A lone phenylalanine, the only aromatic residue in a patch rich in arginine, marked the site we will be looking at. The target was a universal stress protein from Actinomycetes, and its partner was an 81-residue minibinder.

The target sequence: MRRCLVLANQTLGGSRLLEAIQQRMAARQHEFYVVVPATPVAHQERATVGNGTSTDPARAVAAQRLTDTLDQIRGLGAAADGEVGDPDPLQAVRLALRRFAADEVVVSTLRRGVSRWLRADLPSRIERSFGLPVEHVIGESGSD

The starting binder: NIFLYNALYRRYLREKKGSRPAALASLYRIYRYFAARLRAARDAAEETADGEERARLEREKRYWDDKRLSADRVFIVVENQ

Co-folded model of the target and the binder:
């Protein structure tokens, strides 16, 4: 059994994320843990959140994206669980690793999110801090 | 494990006086060692068919997990400084 931590920004997973998951499942048995950092959200995204019982709309948006991502992964037949993480993605990974002793990390972003996390050197910081291999999966260029 | 946490935190405080980056690097090395030992024990336990050997490896897994989590608690405190 391999254990894969998926760090997904606030966008829904693209076809490239699902392809990376399918490739892993084809190779051997996997368990997945999805972390969506509660990064501050645009005002328009706050207006589209259906059930925001919290005063923190960033967490509400992240929770919806977590649910959607888990449904997609489970729809492929994989075991998956997850959490909404700290707004700082390195902290989000560290806290998730308390619950899920991963063998590897997949960082999944759209092109816009890639620039911010790449400028922070996030994949290298994860690898150095936790000693885990990191694959960065970049979603397809979209209209947003 | 409060005793290990306190020992690692006090070690960090001593090393920080010389260099905070070096003190953090030392703590990351300790964490990575515990995490690697945890993963090795977990993987061996999953592949072992013998019940007594599997039970021993499950105990070893919990031992290294406790140490890893103790080091992680130090990270929570010192990374926010």
């Amino acid at each position: 059994m391999r254990r894969c931590l998926v760090l997904a920004n606030q966008t829904l997973g693209g076809s490239r994320l699902l392809e990376a998951i399918q490739q892993r499942m084809a190779a051997r048995q996997h368990e997945f843990y999805v972390v969506v950092p509660a990064t501050p959200v645009a005002h328009q995204e706050r207006a589209t959140v259906g059930n925001g019982t919290s005063t923190d709309p960033a967490r509400a948006v992240a929770a919806q994206r977590l649910t959607d991502t888990l449904d997609q992964i489970r729809g492929l037949g994989a075991a998956a669980d997850g959490e909404v993480g700290d707004p700082d993605p390195l902290q989000a990974v560290r806290l998730a690793l308390r619950r899920f002793a991963a063998d590897e990390v997949v960082v999944s972003t759209l092109r816009r999110g890639v620039s911010r996390w790449l400028r922070a050197d996030l994949p290298s910081r994860i690898e150095r801090s936790f000693g885990l291999p990191v694959e960065h999966v970049i979603g397809e260029s979209g209209s947003d | 494990n409060i005793f290990l946490y306190n020992a690692l935190y006090r070690r960090y405080l001593r090393e920080k006086k010389g260099s905070r980056p070096a003190a953090l690097a030392s703590l990351y090395r300790i964490y990575r060692y515990f995490a690697a030992r945890l993963r090795a024990a977990r993987d061996a336990a999953e592949e072992t068919a013998d019940g007594e050997e599997r039970a021993r490896l499950e105990r070893e897994k919990r031992y290294w997990d406790d140490k890893r989590l103790s080091a992680d608690r130090v990270f929570i405190v010192v990374e926010n400084q």

Every structure here was predicted, and every verdict on binding was computed from those structures rather than measured.

At the start, two binder helices met the target. On helix 2, Tyr28, Tyr31 and Arg32 gathered around the target's Phe130 and its neighbors, while Arg42 and Glu46 formed salt bridges with target Asp103 and Arg3, respectively. Helix 3 lay along target Arg94, Leu97 and Arg98. Each mutant was built on the best binder so far, which I will call the template, and compared with it.

## Mutant 1

The Leu69Tyr and Glu79Asp mutant, set against the starting template, was a weaker predicted binder. On helix 3, Leu69 had rested against target Arg98, and Glu79 had just grazed target Arg94. The mutant could not be placed reliably on the target, so we had no new contacts to show whether the bulky ring or the shorter acid was responsible.

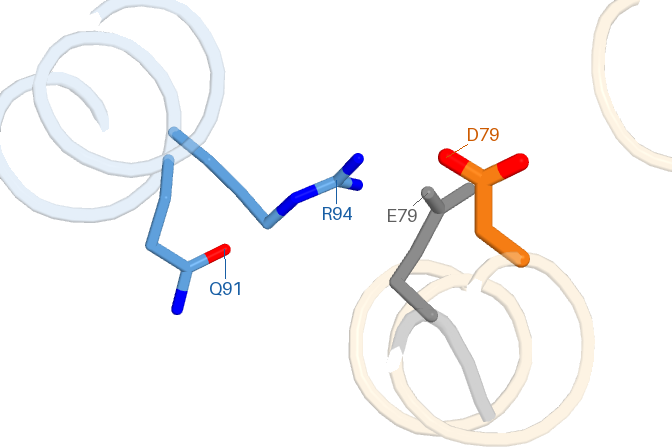
Glu79Asp beside target Gln91 and Arg94, with the old side chain in gray, the new one in orange and target residues in blue. Each close-up shows one of several predicted models, with close polar atoms joined by dashes; only those that persist from model to model count as bonds in the text.

## Mutant 2

Our calculations indicated that Arg73Asp strongly favored complex formation. The arginine, on helix 3, had made no lasting contact with the target, whereas the aspartate formed a salt bridge with target Arg98. Reversing the charge probably turned an unhelpful neighbor of this basic patch into a partner, and with only one replacement the credit was clear. This mutant became the template.

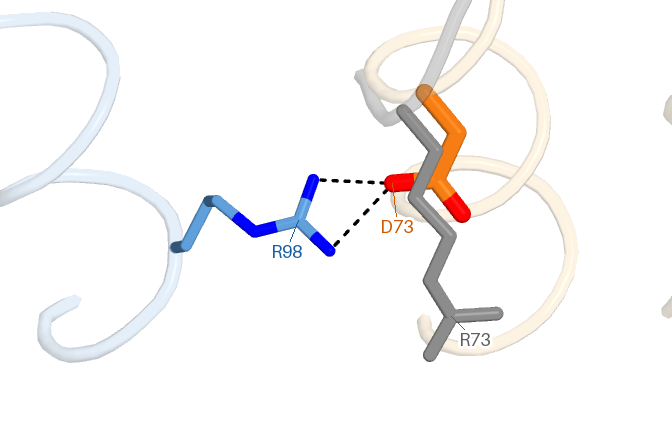
Arg73Asp with target Arg98.

## Mutant 3

As a result of Leu38Arg and Phe75Ile, much predicted affinity was lost. Position 38, on helix 2, only brushed target Ala101 with either side chain. On helix 3, Phe75 had leaned on target Arg94, which isoleucine scarcely reached. The binder's Arg42 also lost its packing against target Arg3 and its hydrogen bond to the backbone of target Ala101, suggesting that the disturbance had spread. We kept the template.

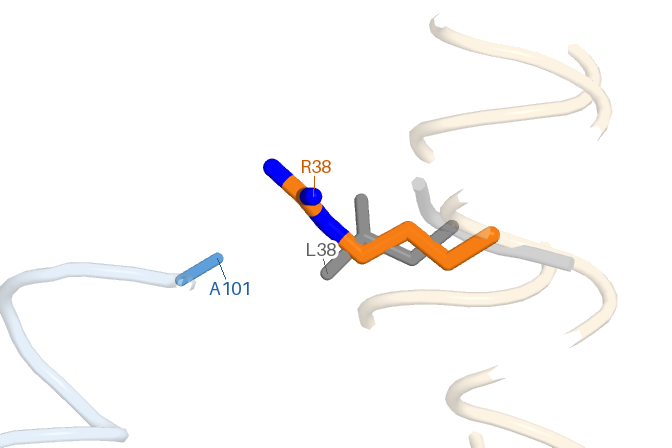
Leu38Arg near target Ala101.

## Mutant 4

Next came Arg68Val and Glu79Tyr, both on helix 3, and the computed outcome for binding was a steep decline. In the template, Arg68 hydrogen-bonded to the backbone of target Leu97, and Glu79 by now formed a salt bridge with target Arg94. No dependable arrangement emerged for the mutant. A valine side chain cannot donate a hydrogen bond and tyrosine lacks the negative charge, so either could have hurt. Neither was retained.

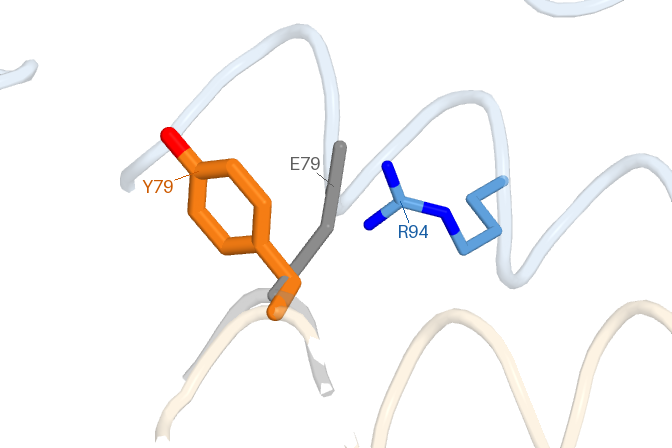
Glu79Tyr overlaid on the template's pose, beside target Arg94.

## Mutant 5

The outcome of Tyr28Asn and Arg68Leu for modelled engagement of the target was a large loss. Tyr28, on helix 2, had lain against target Ser129, and asparagine offered much less surface. Leucine at 68, like valine, could not supply the bond to the target's Leu97 backbone. These were only plausible reasons, since the mutant's placement was uncertain, and the template stood.

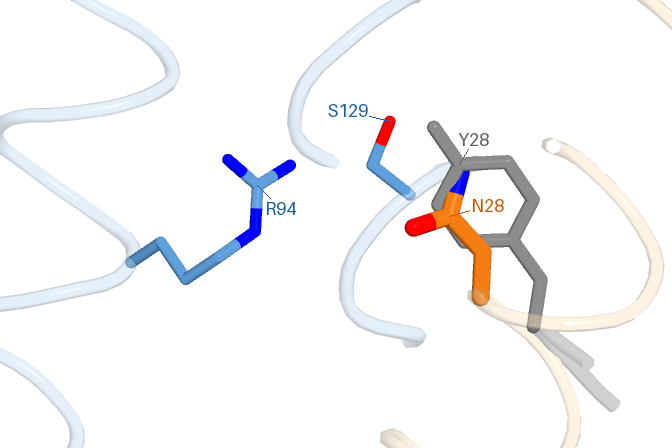
Tyr28Asn with target Arg94 and Ser129.

## Mutant 6

With Arg39Leu and Asp72His made, binding was expected to be far poorer. Arg39, on helix 2, had packed against target Asp103, while Asp72, on helix 3, touched target Arg94 and formed a salt bridge with target Arg98. Both replacements removed a charge complementary to the nearby target surface, but without a trustworthy complex we could not tell what took over. The pair was set aside.

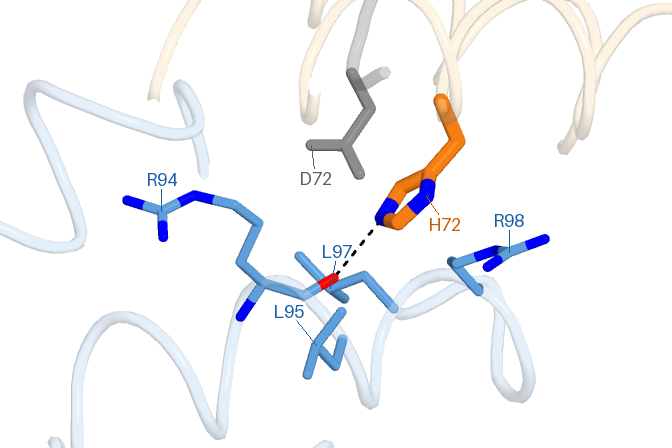
Asp72His among target Arg94, Leu95, Leu97 and Arg98.

## Mutant 7

The Leu69Glu and Glu79Asp mutant, compared with the template, was a much weaker predicted binder and was dropped. Asp79 preserved the salt bridge to target Arg94. Glu69, however, hardly met target Arg98, where leucine had packed, and the binder's Arg68 lost its bond to the target's Leu97 backbone. You might have expected an acid to suit an arginine, but this position may have needed nonpolar contact with the arginine's long stem.

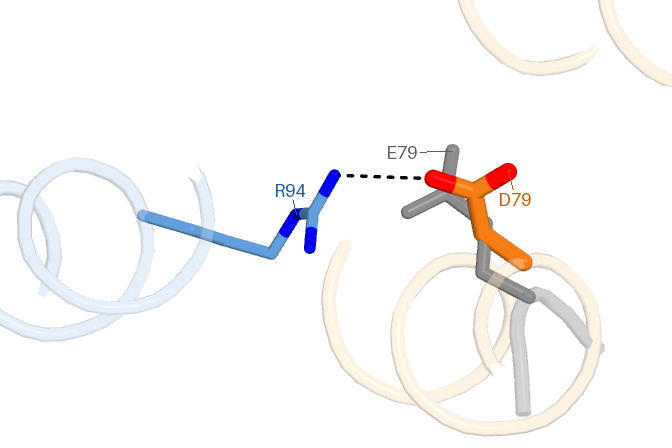
Glu79Asp next to target Arg94.

## Mutant 8

The calculations indicated that Arg32Ala with Arg39Glu strongly disfavored complex formation. On helix 2, Arg32 had hydrogen-bonded to the backbone of target Arg128 and stretched across target Ser129, Phe130 and Gly131. Alanine was presumably too short for that, and Glu39 may have been repelled by target Asp103. There was no convincing structure in which to check either idea, and the template stayed.

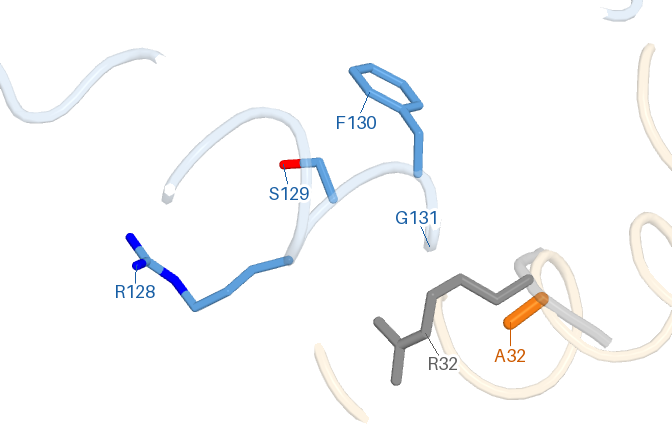
Arg32Ala superimposed on the template's pose, with target Arg128, Ser129, Phe130 and Gly131.

## Mutant 9

Following Arg42Ser and Asp73Gln, a great deal of computed affinity was lost. Arg42, on helix 2, had packed against target Arg3 despite their like charges, bonded to the backbone of target Ala101 and paired with target Asp103. Asp73 had paired with target Arg98. The neutral replacements could make neither salt bridge, which may explain why the mutant found no well-defined position. It went no further.

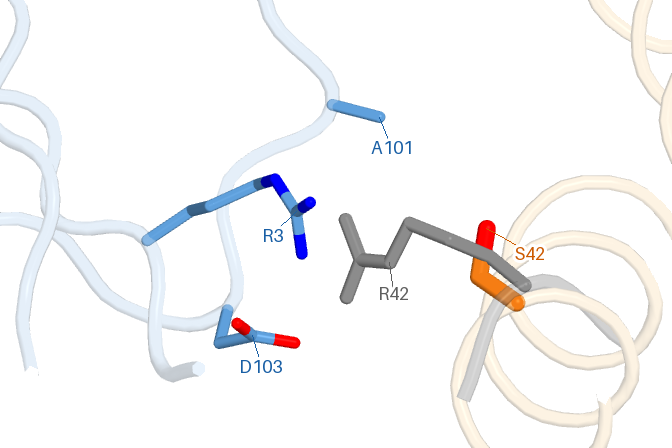
Arg42Ser laid onto the template's pose, with target Arg3, Ala101 and Asp103.

## Mutant 10

The binder then received Phe3Pro and Asp72Leu, and the predicted outcome for binding was an improvement. Position 3, on helix 1, had no persistent target contact before or after. Leu72 gave up a salt bridge to target Arg98, but still packed against target Arg94 and Arg98 and now reached target Leu97. Nearby, binder Ile76 gained a backbone hydrogen bond with target Gln91 and contact with target Leu95, and binder Glu79 settled against target Arg94.

With Asp73 already supplying a negative charge, nonpolar packing may have been worth more at 72, although a contribution from the proline could not be excluded. Both replacements entered the template.

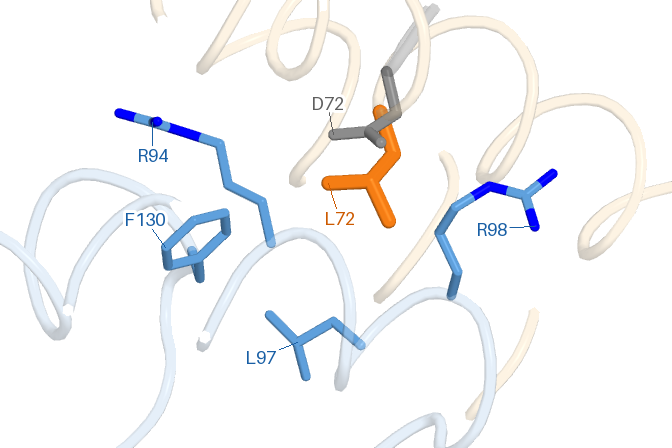
Asp72Leu among target Arg94, Leu97, Arg98 and Phe130.

## Mutant 11

For modelled engagement, the outcome of Arg42His and Glu79Asp was a heavy loss, leaving the template unchanged. Histidine, shorter than arginine and mostly neutral, was unlikely to hold both the target's Ala101 backbone and its Asp103. Glu79 had both packed against target Arg94 and paired with its charge. Aspartate had kept that salt bridge in mutant 7, which cast some suspicion on the histidine, but this complex was too uncertain to settle the matter.

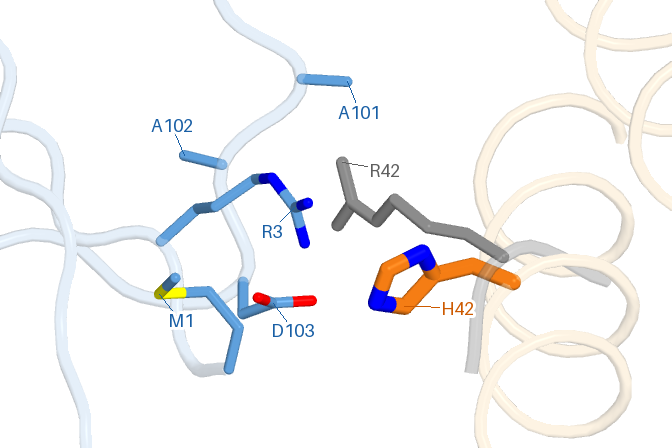
Arg42His overlaid on the template's pose, near target Arg3, Ala101 and Asp103.

## Mutant 12

Once Arg42Lys and Glu79Phe were made, binding was predicted to be much poorer, and no reliable docking emerged. Lysine kept the charge facing target Asp103 but lacked arginine's broad hydrogen-bonding head, while phenylalanine ruled out the salt bridge with target Arg94. Either could have accounted for the result, and neither was carried forward.

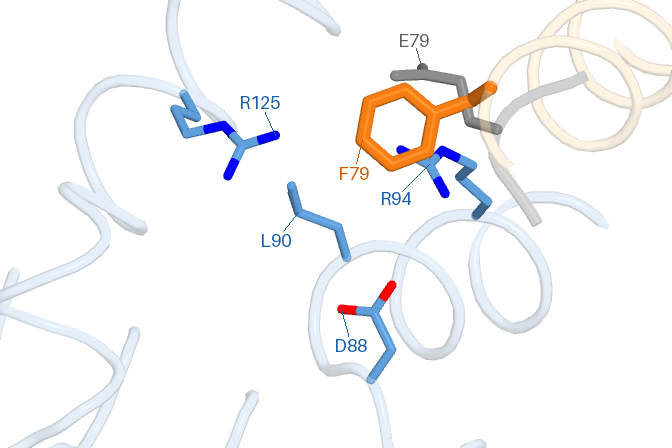
Glu79Phe placed on the template's pose, with target Asp88, Leu90, Arg94 and Arg125.

## Mutant 13

The Asp73Glu mutant, set against the template, was a weaker binder in the calculations. Both acids formed the salt bridge with target Arg98. Over on helix 2, though, Glu46 traded its salt bridge with target Arg3 for contact with target Met1, and Arg32 lost touch with target Ser129. One extra methylene may have shifted how the binder sat, so length seemed to matter as well as charge. Aspartate stayed.

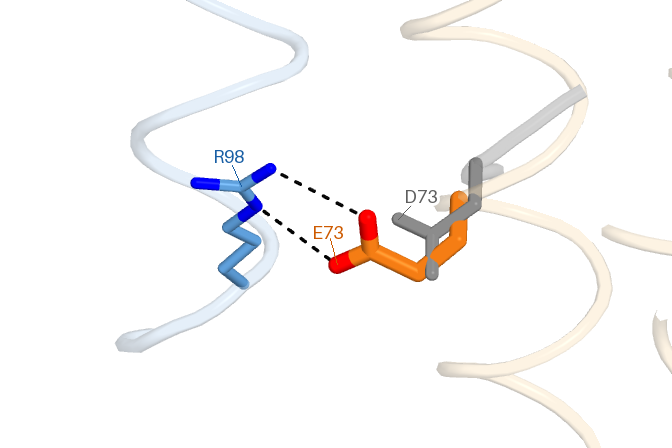
Asp73Glu with target Arg98.

## Mutant 14

Our calculations indicated that Arg32Gln with Phe75Ile favored complex formation. Gln32 kept the hydrogen bond to the target's Arg128 backbone and the contacts with its Phe130 and Gly131. Where arginine had packed against target Ser129, glutamine bonded to the backbone. A neutral amide plausibly suited this stretch, offering donors without adding charge to a basic site.

Position 75 only skimmed target Arg94 before and after, and binder Ile76 and Asn80 lost their contacts with target Gln91. The contacts pointed toward the glutamine, but it was never tested alone. Both replacements joined the template.

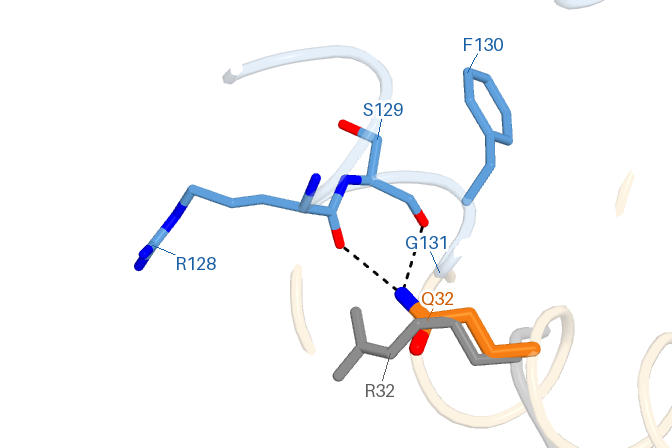
Arg32Gln alongside target Arg128, Ser129, Phe130 and Gly131.

## Mutant 15

As a result of Arg39Trp and Leu69Tyr, predicted affinity fell sharply. Arg39 had rested on target Asp103, and Leu69 on target Arg98. Large, rigid rings may have fitted poorly in these places, though the mutant yielded no credible complex in which to see that. We stayed with the template.

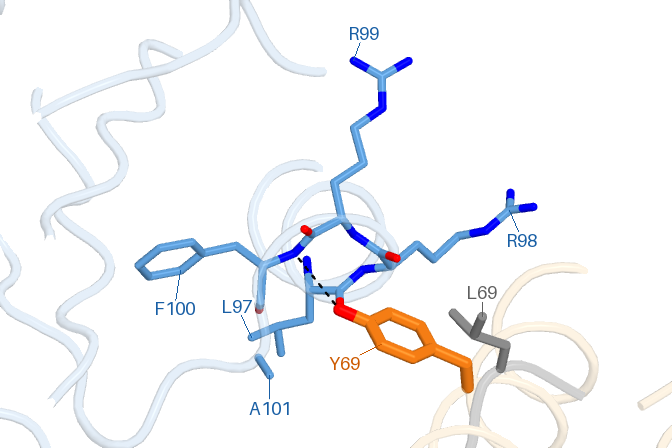
Leu69Tyr beside the target stretch from Leu97 to Ala101.

## Mutant 16

The next replacements were Leu38Phe and Leu72Met, and computed binding was about unchanged. Phe38 packed against target Ala101, which leucine had only grazed. Met72 stayed on target Arg94 and Arg98 but exchanged target Leu97 for Phe130. Meanwhile, binder Glu46 lost a hydrogen bond to the target's Met1 backbone, and binder Arg68 lost contact with target Ala101. Gains and losses seemed to cancel, and the template was retained.

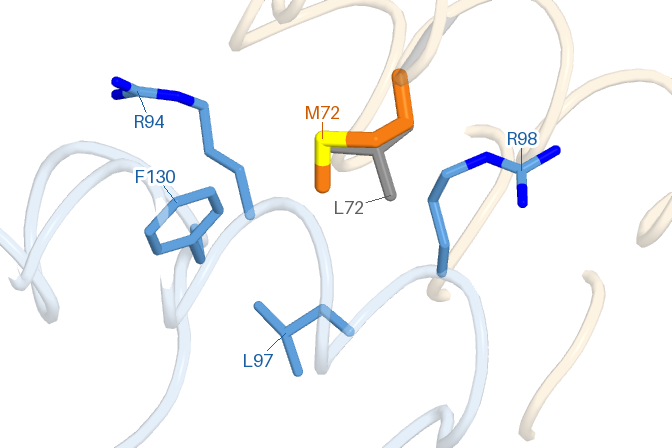
Leu72Met among target Arg94, Leu97, Arg98 and Phe130.

## Mutant 17

The outcome of Gln32Tyr and Arg42Glu for predicted engagement was a severe loss, with no secure placement on the target. Tyrosine probably could not reproduce glutamine's bonds to the backbone of target Arg128 and Ser129, and Glu42 put a negative charge where arginine had paired with target Asp103. Neither was adopted.

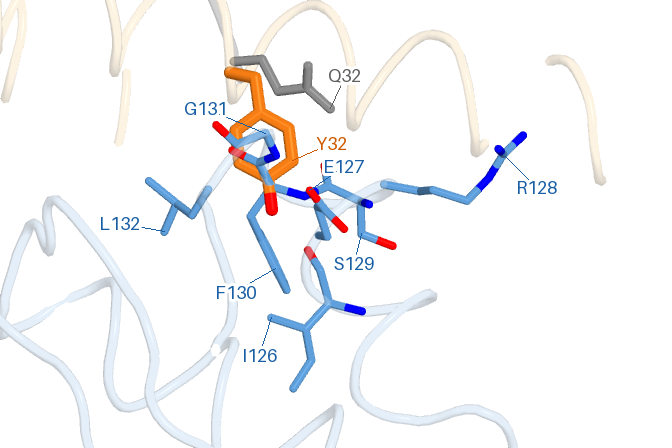
Gln32Tyr superimposed on the template's pose, along target Ile126 to Leu132.

## What the target asked of a binder

The best design overall was mutant 14, predicted to bind far better than the start. It carried Phe3Pro, Arg32Gln, Asp72Leu, Arg73Asp and Phe75Ile.

Its sequence: NIPLYNALYRRYLREKKGSRPAALASLYRIYQYFAARLRAARDAAEETADGEERARLEREKRYWDDKRLSALDVIIVVENQ

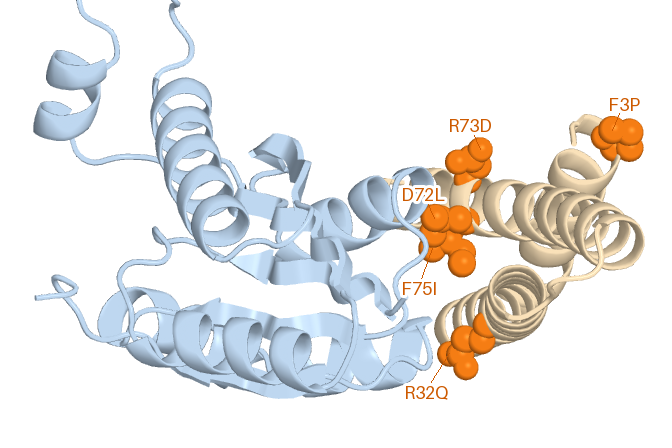
The final complex, with the target in pale blue, the binder in pale orange and side chains that differ from the start as orange spheres.

On helix 2, the predictions favored a binder with tyrosines at 28 and 31 against target Phe130, and a neutral hydrogen-bond donor, glutamine, at 32 for the neighboring backbone. Arginines at 39 and 42 faced target Asp103, and Glu46 paired with target Arg3.

On helix 3, they favored meeting the target's arginines with both charge and packing. A short acid at 73 for target Arg98 was the best-supported choice, accompanied by Glu79 for target Arg94. Leu69, Leu72 and Ile76 supplied nonpolar surface, with methionine tolerated at 72 alongside Phe38, and Arg68 held the target's Leu97 backbone.

The predictions argued against arginine or a longer acid at 73. More tentatively, because these replacements came in pairs, they argued against alanine or tyrosine at 32, a ring or an acid at 69, a ring or a shorter acid at 79, and giving up Tyr28 or the arginines at 39, 42 and 68.